# A nanobody on the helical face of a SpoIIAA-like protein

The surface this nanobody covers is formed by two helices and the glycine-rich loop that follows one of them. It belongs to a SpoIIAA-like protein from Xanthomonadaceae, and it presents aromatic, aliphatic and methionine side chains alongside a few charged ones.

The target sequence is: MAQASFQIVFSTHPFGLKARVRGEATFESTVAYWYAIVAELDKRPSAGLLLIDEMTGAPLSEEHWRQLVEMMKGGPLERLRIAHVKPMGLERIEYCEIFALEAGMHARVFTDEAEAVLWLRHGLS

The starting nanobody is: DVQLVESGGGLVQPGGSLRLSCAASGFIFSEYNMGWFRQAPGKEREFIGAINFYDGITYYAVSEKGRFTISRDNSKNTLYLQMNSLRPEDTAVYYCAALLGFNLRKREEEKYAYWGQGTLVTVSS

Structure prediction before any mutation:
Amino acid sequence: MAQASFQIVFSTHPFGLKARVRGEATFESTVAYWYAIVAELDKRPSAGLLLIDEMTGAPLSEEHWRQLVEMMKGGPLERLRIAHVKPMGLERIEYCEIFALEAGMHARVFTDEAEAVLWLRHGLS
Amino acid sequence: DVQLVESGGGLVQPGGSLRLSCAASGFIFSEYNMGWFRQAPGKEREFIGAINFYDGITYYAVSEKGRFTISRDNSKNTLYLQMNSLRPEDTAVYYCAALLGFNLRKREEEKYAYWGQGTLVTVSS
Repeated sequence: MAQASFQIVFSTHPFGLKARVRGEATFESTVAYWYAIVAELDKRPSAGLLLIDEMTGAPLSEEHWRQLVEMMKGGPLERLRIAHVKPMGLERIEYCEIFALEAGMHARVFTDEAEAVLWLRHGLS
Repeated sequence: DVQLVESGGGLVQPGGSLRLSCAASGFIFSEYNMGWFRQAPGKEREFIGAINFYDGITYYAVSEKGRFTISRDNSKNTLYLQMNSLRPEDTAVYYCAALLGFNLRKREEEKYAYWGQGTLVTVSS
């Protein structure tokens, strides 16, 4: 059983749940922090997620992004508006958006938190 | 092709024990929560319990009251149900089922993506 090597802090936000994650990015730690987000959304349902991703290290492979998105199907992330902010590193991030859109998820990646907040606001009715 | 194949059912005396197995293939077993359900003659299928994909935490229906133990072996792609102190009312067809890992609604059978064919357990003198 892998021990997650990351920190995550949740807070409230006018347009959704805000999560800030820090640590070393691996496939295992990425699965772990998304599981933590899903568990939090189960306790405090929301229509939007603002994820501030400060994870460091090598980018996930195309195959790992595909696996991660497949795991999200049929669950609470499927209809959530997800603004994924990666201020420091964008390598291979296009796979996240491509596979999420193919799965019918409403996810976007940003480098700027203010732009992400505006995008979430536009998605609320 | 996704397959879930239950085995280990049969006739057992009241008070006896039985271990059911569910062999999985055609999907990445370690990415799924796994559940056990049963259907007695003339009754609706009911949730018995589930085991989480990430941390192995088990969840049980209140009605089984600690007589059943769910475990999994990811190296063998196999789910188990140990049943002890069996009673005639445990007579049913037992099904294993797979739920994508980020879906937390383990008690909701309509959320499960894959189902086995079932194995009959008969508890009788």

Residues are numbered sequentially along each chain, not by an antibody scheme. All structures and shifts in binding described here are computed, and none has been checked by experiment. Each design adds mutations to the best nanobody so far, called the reference, and is compared with it.

## The binding loops along the target's helices

The first design combines Ile28Tyr in CDR1 with Leu104Tyr in CDR3. In the starting nanobody, Ile28 only grazes the target's Gln67, while Leu104 rests against the target's Val38 and Asp42. The design is predicted to bind much worse, and it has no reliable placement on the target. Tyrosine may be too bulky for the leucine's site, though either mutation could be responsible.

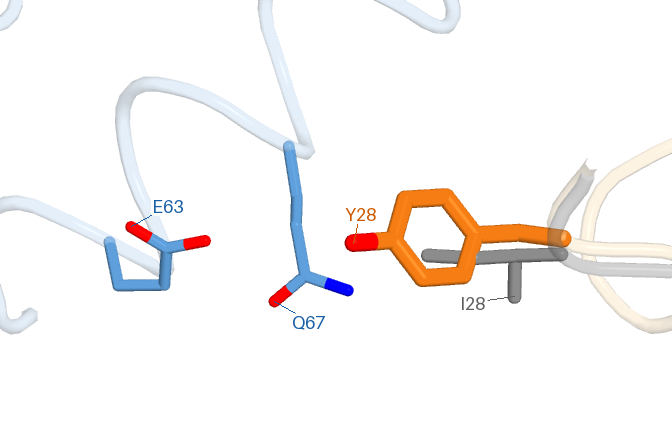
Ile28Tyr near target Glu63 and Gln67, overlaid on the reference pose, with the old side chain in gray, the new one in orange and target residues in blue. Dashes in these pictures mark polar contacts in a single prediction; the text goes by what most predictions agree on, which may be fewer bonds.

Next, Asn52Arg in CDR2 is paired with Leu104Phe. Asn52 forms a hydrogen bond to the target's Tyr35, and Leu104 sits farther along the same helix. This pair comes out far behind in the prediction, without a dependable model of the complex. A long, charged arginine probably cannot reproduce asparagine's short-range bond, but its effect cannot be separated from that of the new ring.

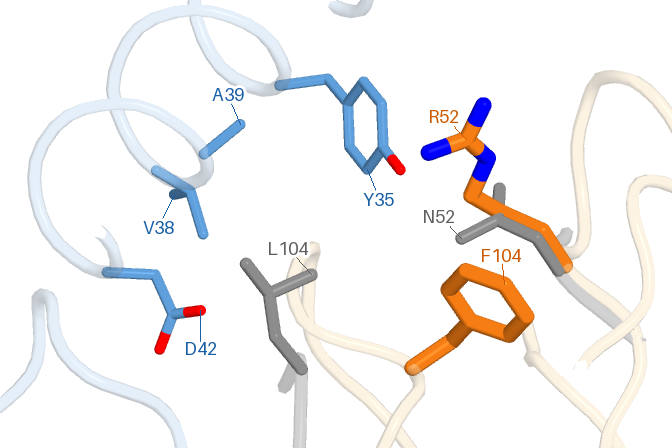
Asn52Arg and Leu104Phe, overlaid on the reference pose, with target Tyr35, Val38, Ala39 and Asp42.

Leu104Trp and Arg105Lys change neighbors that both meet the target's Asp42, the leucine through packing and the arginine through a salt bridge. Together they are predicted to diminish binding sharply, and the new contacts are uncertain. Lysine keeps the positive charge, so the trouble may lie in tryptophan's size or in the loss of arginine's flat, hydrogen-bonding tip.

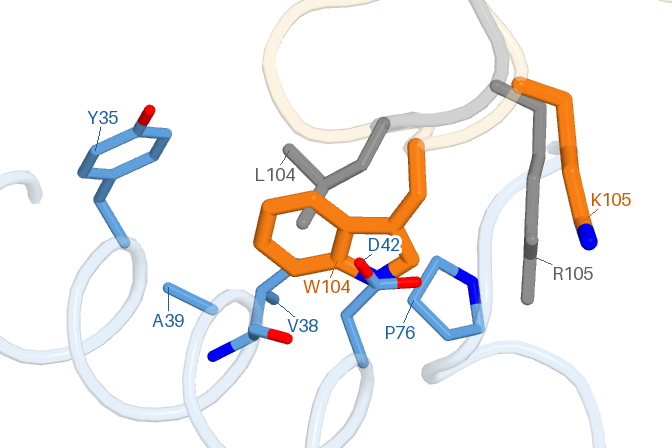
Leu104Trp and Arg105Lys, overlaid on the reference pose, with target Tyr35, Val38, Ala39, Asp42 and Pro76.

## Around the target's Tyr35

Phe53Trp and Asp55Leu both fall in CDR2. Phe53 lies against the target's Val31, Tyr35 and Met71, bridging the helices, while Asp55 just brushes that tyrosine. The design is predicted to bind far worse and does not settle into a trustworthy pose. The larger ring may not fit between the helices, and leucine may leave a greasy group facing water.

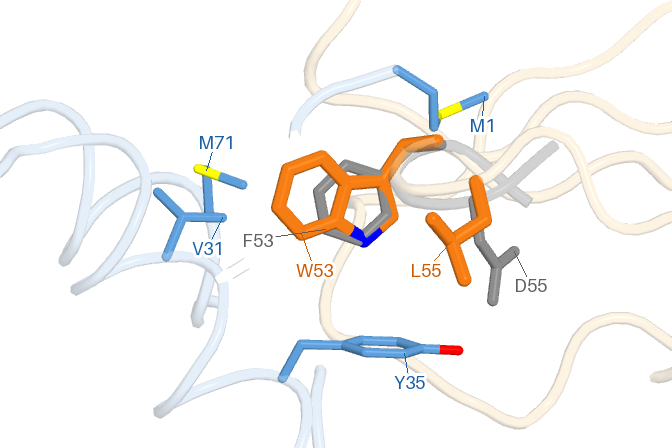
Phe53Trp and Asp55Leu, overlaid on the reference pose, with target Met1, Val31, Tyr35 and Met71.

Asn52Phe with Asp55Ser replaces both the hydrogen-bond partner of the target's Tyr35 and the aspartate that skims it. The prediction puts this design far behind, with no clear binding geometry. Phenylalanine's side chain cannot make the asparagine's bond. Like arginine, it is also much larger, which hints that position 52 needs something small, although neither substitution is tested alone.

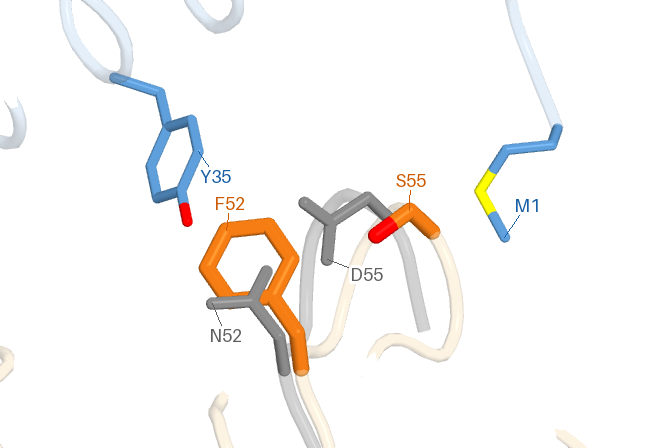
Asn52Phe and Asp55Ser, overlaid on the reference pose, with target Met1 and Tyr35.

Phe102Ile is a single mutation in CDR3. Phe102 reaches the target's Val31, Trp34, Tyr35 and Val38 on one helix, and Leu68, Met71 and Met72 on the other. The swap is predicted to diminish binding greatly, and no convincing complex emerges. Isoleucine is also hydrophobic, so shape is the likely issue: a short, branched chain cannot fill the space of a flat ring.

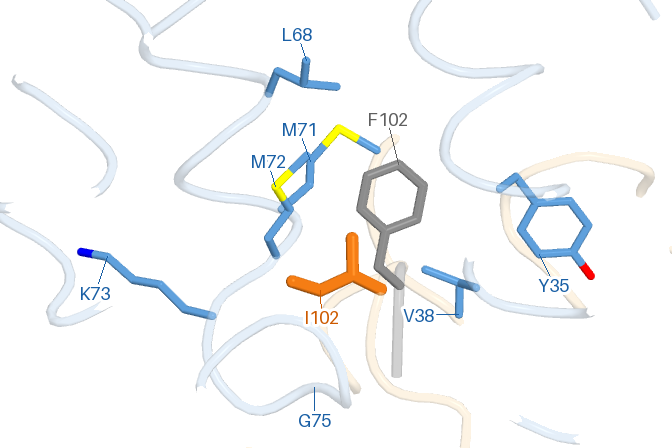
Phe102Ile, overlaid on the reference pose, with target Tyr35, Val38, Leu68, Met71, Met72, Lys73 and Gly75.

Phe53Arg exchanges the ring that touches the target's Val31, Tyr35 and Met71 for a flexible, charged chain. It comes out far behind in the prediction, leaving the nanobody's position in doubt. Burying a charge on this largely nonpolar patch probably costs more than arginine can recover through packing. The starting nanobody remains the reference.

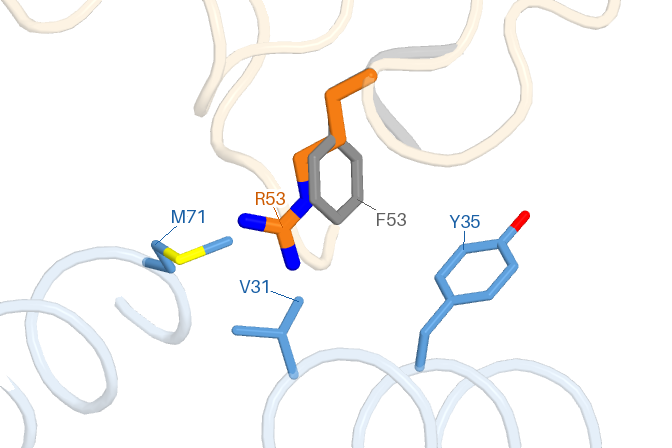
Phe53Arg, overlaid on the reference pose, with target Val31, Tyr35 and Met71.

## The flanks of CDR3 and the tip of CDR2

Leu100Pro and Ala113Asn sit toward opposite ends of CDR3. Leu100 leans on the target's Lys73, while Ala113 has no consistent contact with the target. This design is predicted to bind much better and becomes the reference, so both mutations carry forward.

Pro100 now lies against the target's Met71, and the binder's Ile28 settles onto the target's Gln67. Asn113 makes no lasting contact. Proline restricts the backbone and may hold CDR3 in a shape that suits the surface, while offering a compact nonpolar ring to the methionine. Because the mutations arrive together, however, neither can be given the credit.

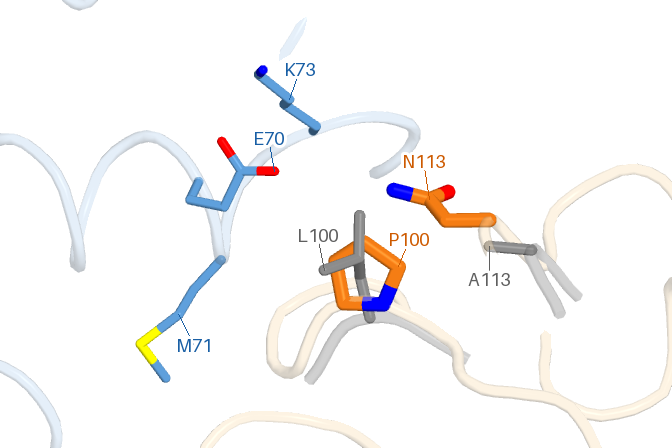
Leu100Pro and Ala113Asn, with target Glu70, Met71 and Lys73.

Tyr54Gln changes a CDR2 ring that rests on the target's Ala32 and Tyr35. Against the new reference, it is predicted to bind far worse. Gln54 still touches the target's Tyr35 but no longer its Ala32, suggesting that a narrow polar chain cannot cover this stretch of helix as a broad ring does.

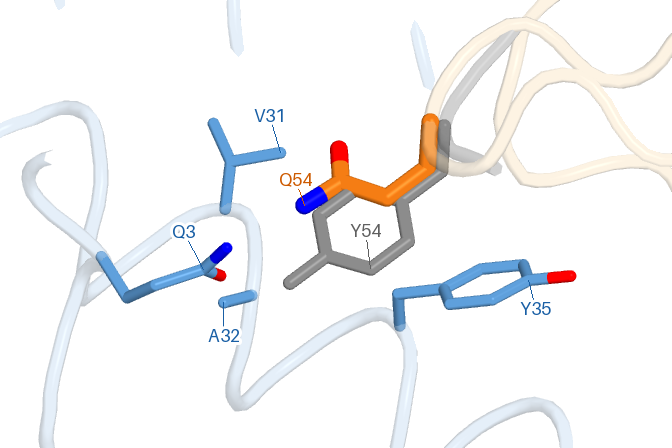
Tyr54Gln, with target Gln3, Val31, Ala32 and Tyr35.

Tyr54Asn puts a shorter amide in place of the same ring over the target's Ala32 and Tyr35. It comes out behind in the prediction. Asn54 keeps only the tyrosine contact, and the binder's Asn52 loses its hydrogen bond to that residue. Reduced coverage of the helix could account for both results at position 54, but the contacts do not explain why asparagine costs less than glutamine.

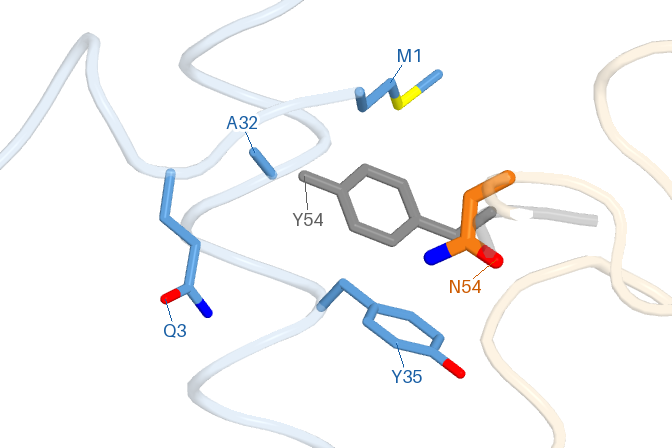
Tyr54Asn, with target Met1, Gln3, Ala32 and Tyr35.

## From the target's glycine-rich loop to Asp42

Pro100Tyr places an aromatic side chain where proline meets the target's Met71. It is predicted to diminish binding steeply, and the modelled pose is too uncertain to interpret. Tyrosine, like the original leucine, is larger than proline and leaves the backbone freer. That fits the idea that a compact, constrained residue suits this position.

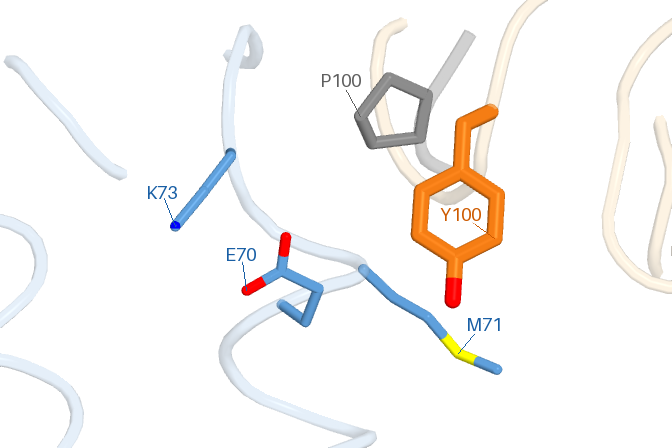
Pro100Tyr, with target Glu70, Met71 and Lys73.

Gly101Val and Asn103Ser flank the binder's Phe102. Gly101 makes only glancing contact with the target's Met71, while Asn103 hydrogen-bonds to the backbone of the target's Gly74 and lies against its Gly75. The design falls far behind in the prediction and has no well-defined docking. Valine may crowd the turn or disfavor backbone angles open to glycine, and serine may be too short to reach the target's loop.

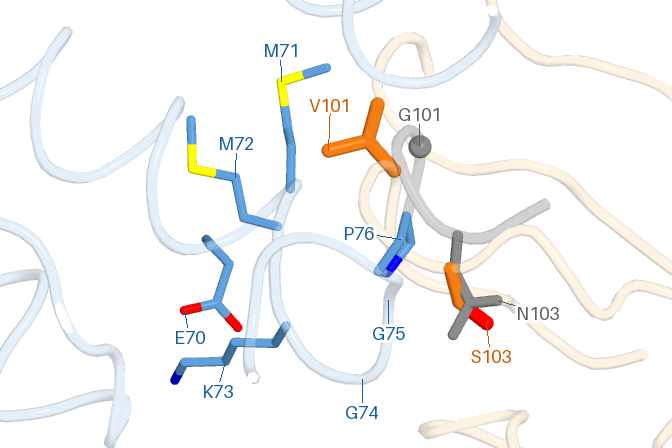
Gly101Val and Asn103Ser, overlaid on the reference pose, with the target stretch from Glu70 to Pro76.

Asp55Glu lengthens the side chain at the fringe of the target's Tyr35, and Leu104Tyr puts a ring where leucine meets the target's Val38 and Asp42. The combination is predicted to bind much worse, with no contacts that can be read reliably. Every design with an aromatic residue at 104 has fared similarly. This suggests limited room there, although each also carries a second mutation.

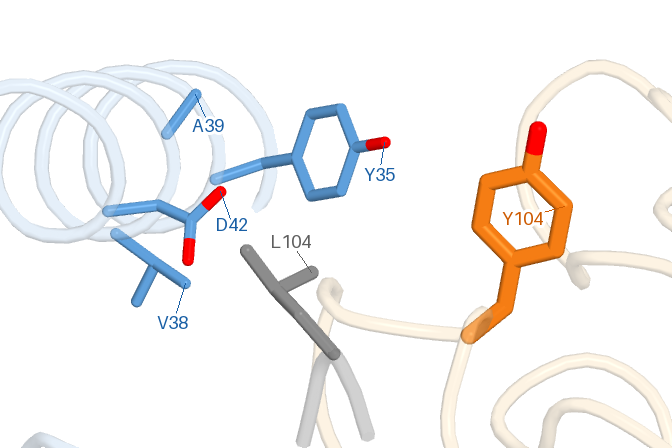
Leu104Tyr, overlaid on the reference pose, with target Tyr35, Val38, Ala39 and Asp42.

## CDR1 and the pocket beside the target's Met71

Glu31Leu replaces a charged CDR1 residue that lies against the target's Met71. The mutation is predicted to boost binding, and this design becomes the reference. Leu31 keeps the methionine contact and also reaches the target's Phe27, while the binder's Asn103 adds packing against the target's Gly74. Leucine probably suits its nonpolar neighbors better than glutamate, whose carboxylate prefers to stay in water.

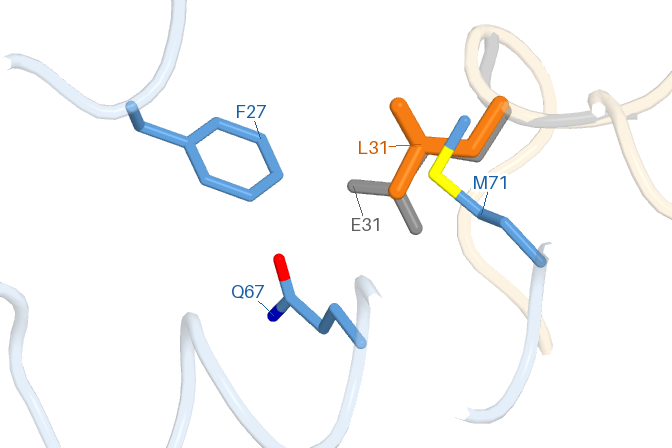
Glu31Leu, with target Phe27, Gln67 and Met71.

Ile28His is combined with Phe102Trp. In the reference, Ile28 rests on the target's Gln67, and Phe102 fills the pocket between the helices while its backbone hydrogen-bonds to that of the target's Met71. The design comes out far behind in the prediction.

His28 keeps its packing and adds a hydrogen bond to the target's Gln67. Trp102 stays in the pocket but loses both the contact with the target's Val31 and the backbone bond. The binder's Asn103 moves its hydrogen bond from the target's Gly74 to Gly75 and stops packing against either, while the binder's Leu104 gains contact with the target's Tyr35. The larger ring may push CDR3 out of its close fit, though a cost from His28 cannot be excluded. New contacts do not necessarily make up for disturbed ones.

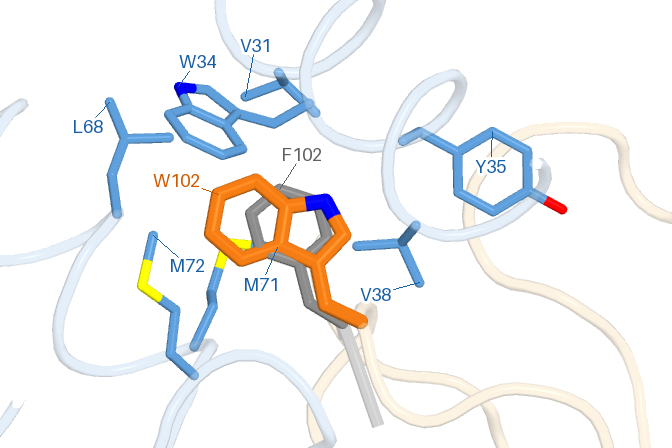
Phe102Trp, with target Val31, Trp34, Tyr35, Val38, Leu68, Met71 and Met72.

Phe102His and Leu104Ser bring smaller, more polar side chains to the pocket and to the patch at the target's Val38 and Asp42. The design is predicted to bind far worse, and its placement is unresolved. Both mutations remove nonpolar surface, which probably leaves the target's hydrophobic face poorly covered. Neither is kept.

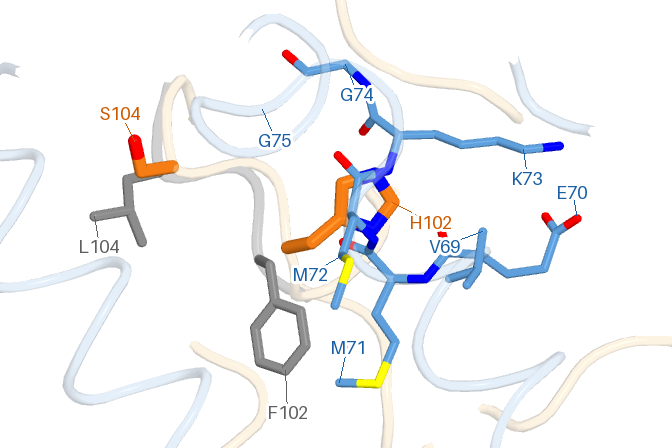
Phe102His and Leu104Ser, overlaid on the reference pose, with the target stretch from Val69 to Gly75.

## The interface as a whole

The best design overall carries Glu31Leu, Leu100Pro and Ala113Asn, and it is predicted to bind far better than the starting nanobody. Its interface is modelled with confidence and draws on all three CDRs.

Its sequence is: DVQLVESGGGLVQPGGSLRLSCAASGFIFSLYNMGWFRQAPGKEREFIGAINFYDGITYYAVSEKGRFTISRDNSKNTLYLQMNSLRPEDTAVYYCAALPGFNLRKREEEKYNYWGQGTLVTVSS

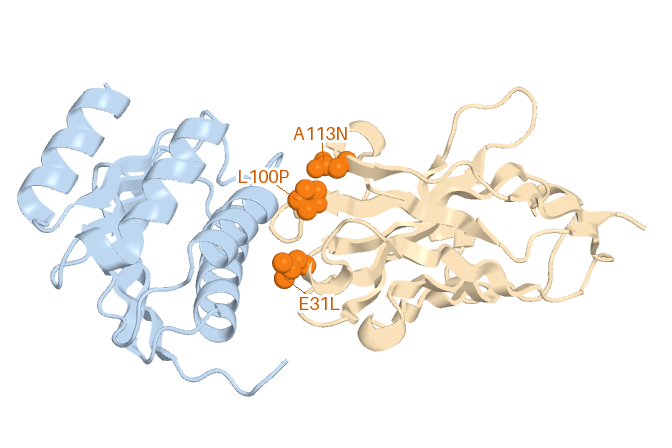
The final complex, with the target in pale blue, the nanobody in pale orange and the side chains that differ from the start as orange spheres.

The predictions favor a binder with a closely fitted hydrophobic center. Phenylalanine at 102 fills the pocket between the helices, phenylalanine at 53 bridges them, and tyrosine at 54 covers the target's Ala32 and Tyr35. Beside the target's Met71, they favor a nonpolar leucine at 31 and a compact proline at 100, whose predicted gain over leucine is seen only together with Asn113.

Around that center, the favored design uses modest side chains. Asparagines at 52 and 103 hydrogen-bond to the target's Tyr35 and Gly74 backbone, respectively, while Ile28 and Leu104 pack against the helices. The evidence for these is less direct, since they change only in paired mutations. The starting salt bridge from the binder's Arg105 is not among the final contacts, so its importance remains open.

The predictions argue against putting charged or small polar side chains on the hydrophobic patch, trading its aromatic rings for less extensive side chains, or adding bulk at 52, 53, 100, 102 or 104. They favor nonpolar residues of matching size and shape, bordered by short hydrogen-bonding ones.